# Mutating a minibinder against a RimJ/RimL family N-acetyltransferase

Our target was the RimJ/RimL family protein N-acetyltransferase from Paraliobacillus ryukyuensis.

Target sequence: MKLTGDQLKVTQLTEKHVRLLLRHRLDFFREFNIPYEKSWPSNAISIALPLYYDQLLKKEQSNLFGPCMIQLLLTNQIIGEFNLKQIDHCIEIGYHIFPRHRNNGYATEALKLVCKYIDQIKEIDLIRAYCYKNNKISLHILKKIGFQIKIIEDVITLERGKEA

Starting minibinder: MSKEEILREFVAELAEAMKKGPEEARKVIEDFLEEYGDQLPSLQRLFLRRALKRIHEPNAVVGEIFSALMI

All the structures and binding effects here were predicted by computation, and none was measured.

## Step 1: N59P and F66G

The binder bearing N59P and F66G was predicted to stick to the target worse than its parent, the starting design. Both mutations fell in binder helix 4. N59 had hydrogen-bonded to the backbone of target E60 and touched L64, while F66 had nestled among target I45, A48, Y52 and P67. The variant could not be placed reliably. Glycine leaves nothing to fill a hydrophobic pocket, and both glycine and proline can unsettle a helix, so either might have been responsible.

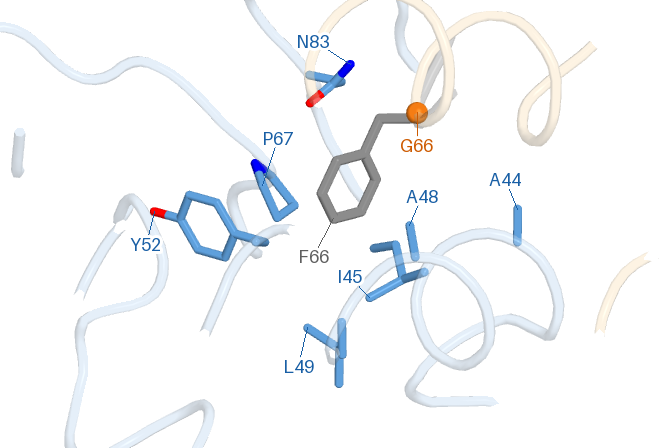
F66G near target I45, A48, Y52 and P67, with the old side chain gray, the new one orange and target residues blue. Dashes in these pictures mark polar contacts in a single prediction; some don't hold up in repeat predictions, and the text doesn't count them.

## Step 2: L43N and M70D

With L43N and M70D, recognition of the target was expected to deteriorate sharply. L43, in binder helix 3, had rested on target Y130, Y132 and V155, and M70, in helix 4, on target A44, E81 and N83. Again, no trustworthy pose emerged. Both mutations made a greasy side chain polar, and an aspartate near target E81 would plausibly be repelled.

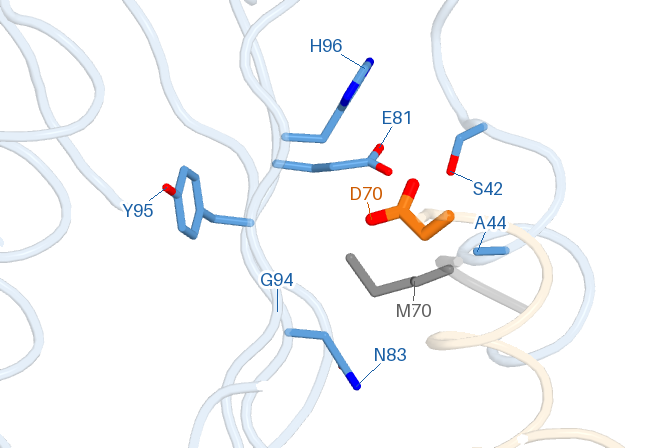
M70D with target A44, E81, N83 and their neighbors.

## Step 3: F47L and R50V

F47L and R50V together were highly unfavorable for predicted binding. From binder helix 3, F47 had leaned on target Y130. R50 had hydrogen-bonded to that same tyrosine and formed a salt bridge with target E92, despite the positive K85 and R128 nearby. Valine can make neither bond, which suggested a cause, but the variant's placement was too uncertain to tell us more.

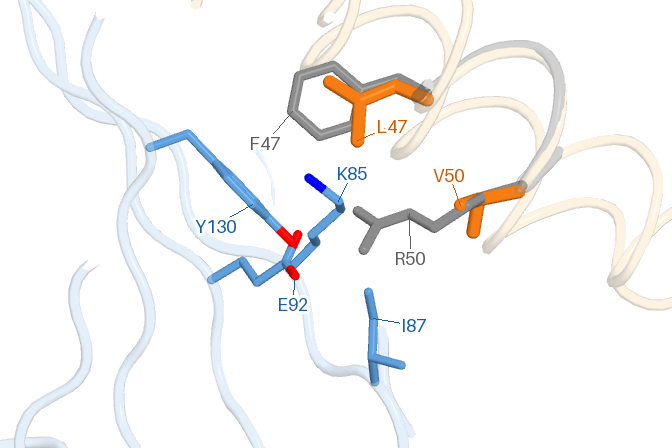
F47L and R50V laid onto the parent's pose, with target K85, I87, E92 and Y130.

## Step 4: L7F and S42K

The L7F, S42K variant was a keeper, predicted to bind the target better. In binder helix 1, L7 had only grazed target I47, and the larger phenylalanine packed against it. In helix 3, S42 had hardly reached the target, and lysine formed a salt bridge with target D154. Binder F66 also picked up target N83. Longer reach may have helped at either site, and both mutations went into the new parent.

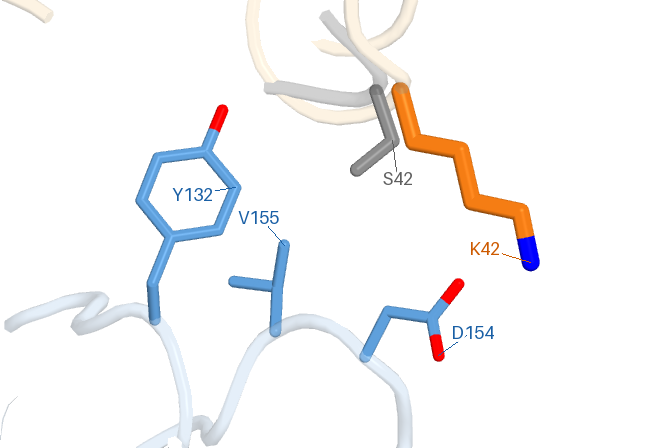
S42K beside target Y132, D154 and V155.

## Step 5: R8A and E64W

The R8A, E64W variant was predicted to bind the target far worse. Binder R8 had lain against target I47, whereas alanine merely brushed target N43. In helix 4, binder E64 had formed a salt bridge with target K85, which tryptophan scarcely touched. The whole pose shifted, and binder E4 lost its hydrogen bond to target N43 while V11 left target L51. The damage had apparently spread beyond the mutated sites.

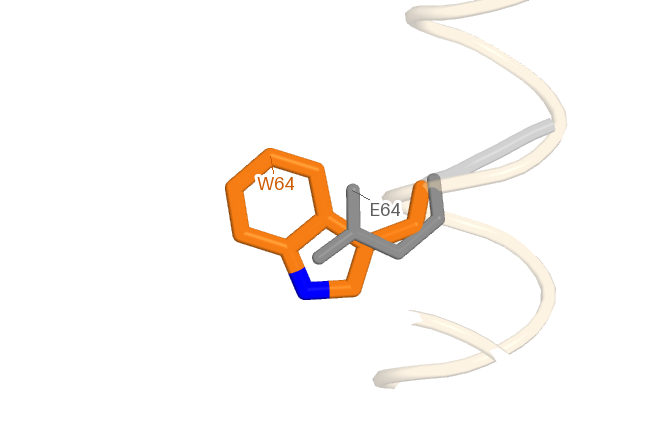
E64W with the parent laid onto the new pose, where no target residue is close enough to be drawn.

## Step 6: A15R and F47H

The binder bearing A15R and F47H was predicted to stick far better than the parent. A15, in binder helix 1, had been almost out of reach of the target. Arginine stretched along target P50, L51 and D54 and formed a salt bridge with that aspartate. Histidine, meanwhile, kept a ring against target Y130. The new contacts pointed toward arginine, with its greasy stem and charged tip, although neither mutation was tested alone. Both were carried forward.

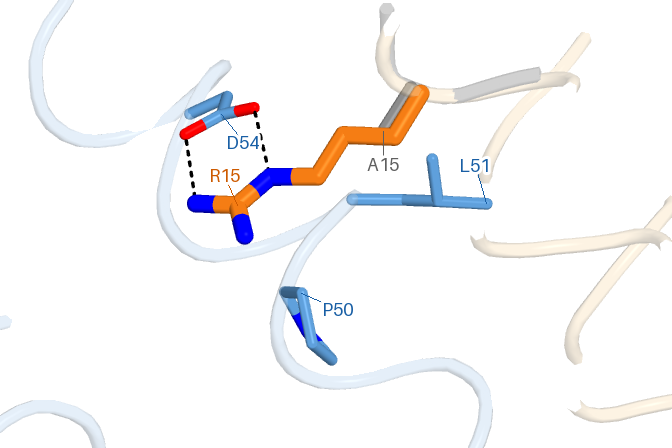
A15R alongside target P50, L51 and D54.

## Step 7: L43E and R50A

Once L43E and R50A were made, predicted recognition deteriorated badly. Of leucine's target partners Y130, Y132 and V155, glutamate kept only V155, and it brought a negative charge close to target E153. Alanine held no lasting contact, giving up arginine's bonds to target E92 and Y130. As in step 3, a large loss accompanied the removal of binder R50, though charge repulsion could also have contributed here.

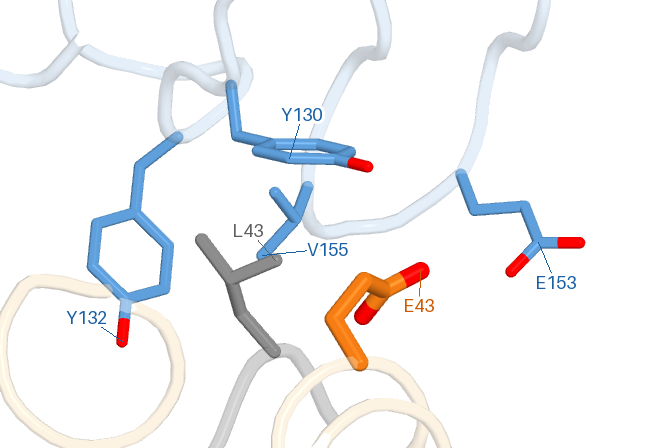
L43E with target Y130, Y132, E153 and V155.

## Step 8: R54K and E64N

R54K and E64N together were neutral for predicted binding, so the parent stayed. In binder helix 3, lysine still touched target I87 and traded arginine's hydrogen bond to the target Q86 backbone for a salt bridge with D88. Asparagine replaced the salt bridge to target K85 with a hydrogen bond and removed a negative charge near target E92. Binder H47 also bonded to K85. Gains and losses seemed to cancel.

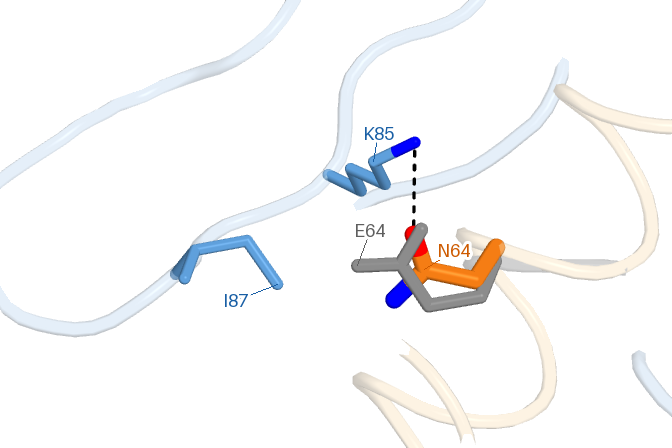
E64N beside target K85 and I87.

## Step 9: M18F and K19H

The M18F, K19H variant was one to drop, with weaker predicted binding. Both sites, in binder helix 1, had been marginal. Methionine had skimmed target L51 and Q55, and phenylalanine skimmed only L51. Histidine gained a hydrogen bond to target D54, which lysine had hardly met, and more contacts appeared elsewhere. The contacts did not explain this loss.

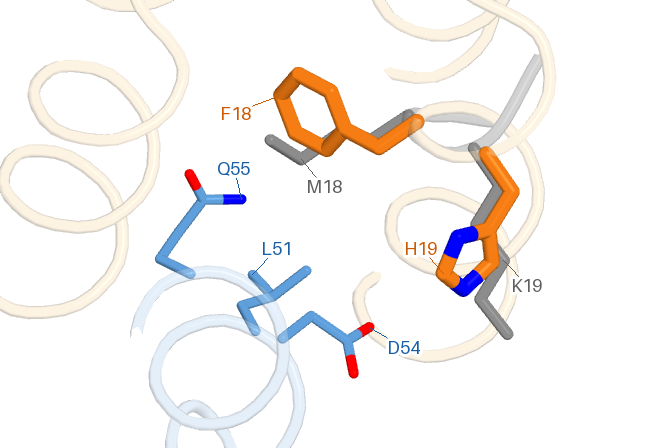
M18F and K19H near target L51, D54 and Q55.

## Step 10: N59S and V62D

The N59S, V62D variant was computed to bind the target far worse. Serine lost asparagine's contact with target L64 and only brushed Q55. V62, in binder helix 4, had sat against target L51, Y52 and Q55. Aspartate hydrogen-bonded to Q55 but let go of Y52. That bond probably could not repay the cost of putting a charge against a hydrophobic surface.

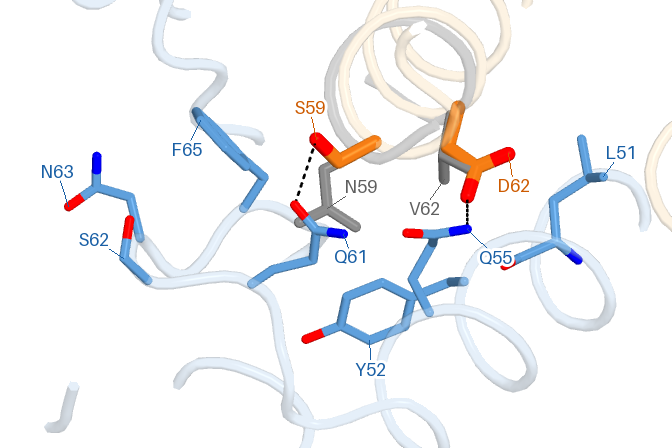
N59S and V62D with target L51, Y52, Q55 and the nearby loop.

## Step 11: N59V and L69I

The binder bearing N59V and L69I was predicted to stick less well than the parent. Like serine, valine lost touch with target L64. Farther along binder helix 4, L69 had covered target A44, I47 and A48, and isoleucine no longer reached A48. Isoleucine is just as greasy but branches closer to the backbone, so shape may have mattered.

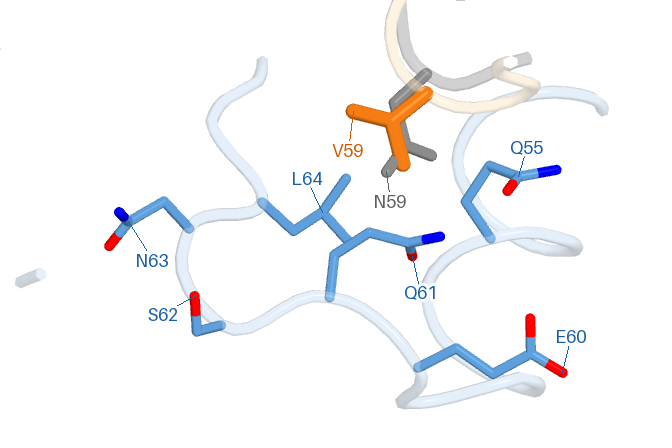
N59V near target Q55 and the loop from E60 to L64.

## Step 12: V11T and E64D

With V11T and E64D, recognition was expected to deteriorate steeply. Threonine, in binder helix 1, kept valine's contacts with target I47 and L51 and added a hydrogen bond to the I47 backbone. Aspartate kept the salt bridge to target K85 but no longer packed against it. So little changed that the size of the loss was puzzling. Burying a hydroxyl on a greasy patch may have been costly, and aspartate also suits helices poorly.

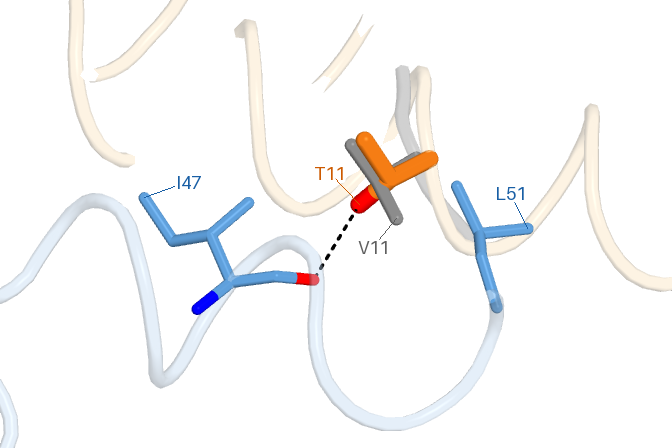
V11T against target I47 and L51.

## Step 13: N59K and E64R

N59K and E64R were jointly unfavorable for predicted binding. Lysine left target L64 for E60 and F65, hydrogen-bonding to the E60 backbone. Arginine abandoned target K85, touching I87 and forming a salt bridge with E92 instead. Perhaps the new partners were poor substitutes for the old, since step 8 had held on to both L64 and K85 and lost nothing overall.

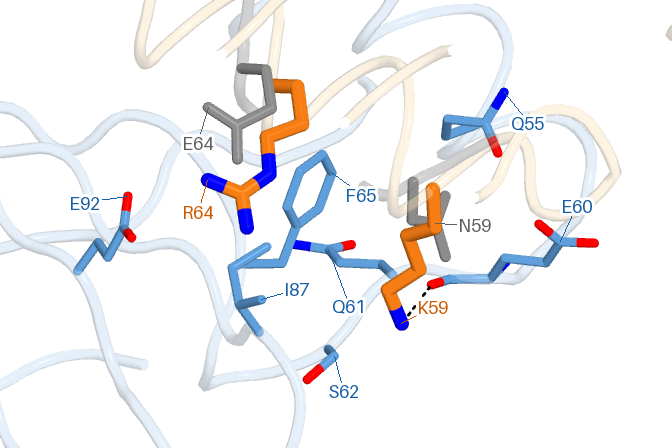
N59K and E64R with target residues including E60, F65, I87 and E92.

## Step 14: E4L and L43N

The E4L, L43N variant brought no predicted gain and no loss, and the parent stayed. In binder helix 1, leucine gave up glutamate's hydrogen bond to target N43 but packed against both N43 and I47. Asparagine lost target Y130 and only grazed Y132 and V155, while binder I71 moved onto Y130. That cast suspicion on M70D in step 2, although the parent now differed and E4L might have masked a cost.

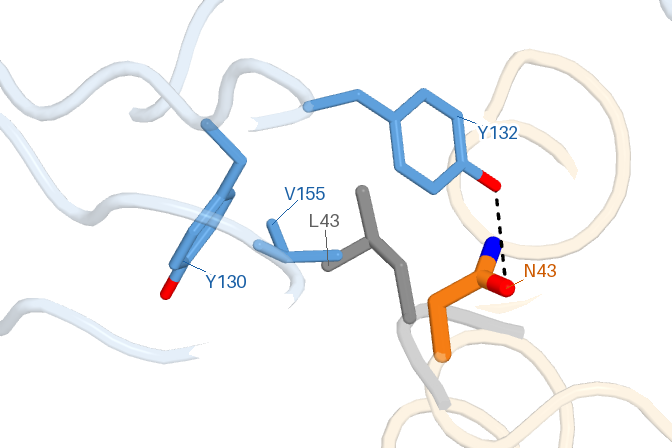
L43N near target Y130, Y132 and V155.

## Step 15: M18R and L43I

The M18R, L43I variant was predicted to bind the target better. Arginine turned methionine's faint touch on target Q55 into a hydrogen bond. Binder N59 also bonded to Q55, while V62 drew away from it. Isoleucine kept target Y130 and V155 but released Y132. Polar partners may have suited Q55, though we could not divide the credit. This variant became the parent.

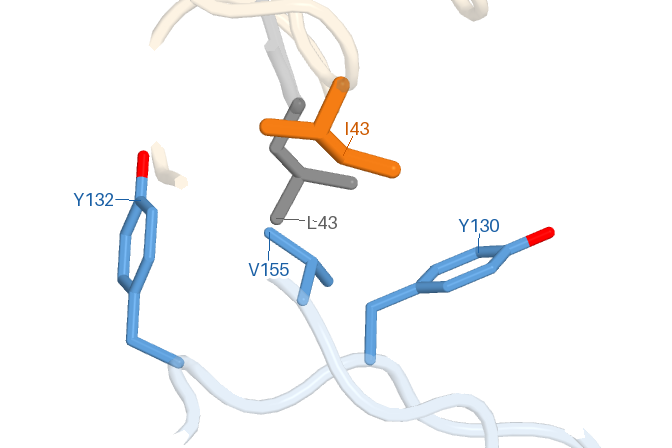
L43I with target Y130, Y132 and V155.

## Step 16: L14M and S67T

The binder bearing L14M and S67T was predicted to stick worse than the parent. Locally, little changed: methionine in helix 1 skimmed target L51 as leucine had, and threonine in helix 4 kept serine's hydrogen bond to target K85. Elsewhere, binder E4 lost target N43, R15 packed less against target D54, and R18 approached the like-charged target K58. These shifts may have outweighed new bonds to target D88 and Y132.

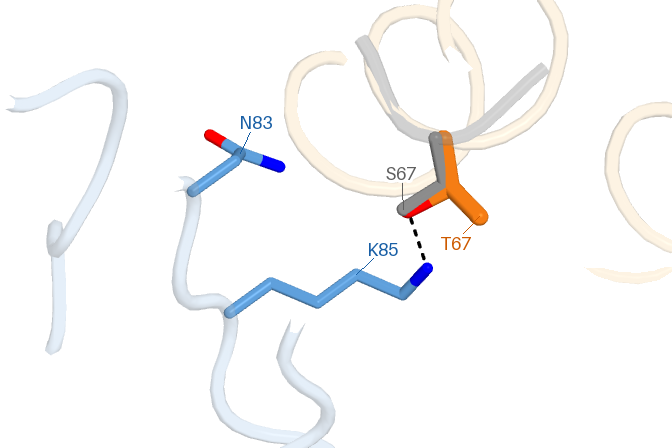
S67T beside target N83 and K85.

## What this target wants from a binder

The best design came from step 15. It carried L7F, A15R, M18R, S42K, L43I and F47H, and its predicted binding was far better than the starting design's, with a confidently modelled interface.

Final sequence: MSKEEIFREFVAELREARKKGPEEARKVIEDFLEEYGDQLPKIQRLHLRRALKRIHEPNAVVGEIFSALMI

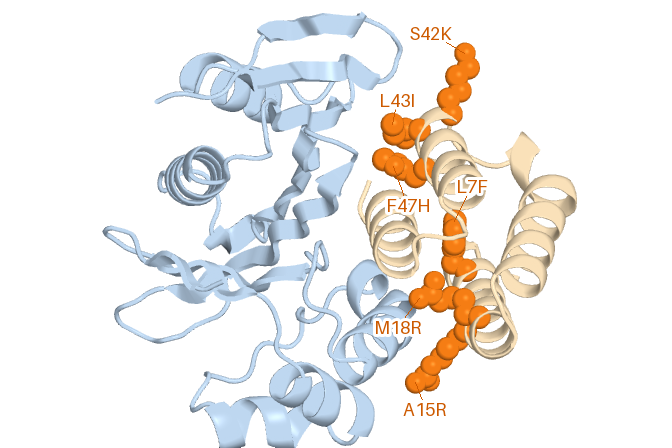
The final complex, with the target pale blue, the binder pale orange and the mutated side chains as orange spheres.

Because mutations came in pairs, our lessons were inferences. The predictions favored hydrophobic cover for the target helix running from A44 to Y52, supplied by binder F7, V11, V62, I65, F66 and L69, with M70 alongside. At that patch's edge, they favored long, polar-tipped side chains: binder R15 for target D54 and R18 for Q55. Every variant that replaced binder N59, beside the target's loop, fared worse.

On the target's strands, they favored a ring at binder position 47 against Y130, and arginine at 50 to join Y130 and E92. Binder position 43 was more forgiving, ending as isoleucine. Target K85 was served by binder S67 and by glutamate, or apparently asparagine, at 64. Binder K42 arrived with a salt bridge to target D154, though this was not among the final contacts.

The predictions argued against stripping away binder F66 or R50, putting polar groups at 11 or 62, and placing acids at 43 or 70, near the target's own glutamates. A new hydrogen bond or salt bridge was no guarantee, and the favored designs added reach at the edges while keeping the hydrophobic center intact.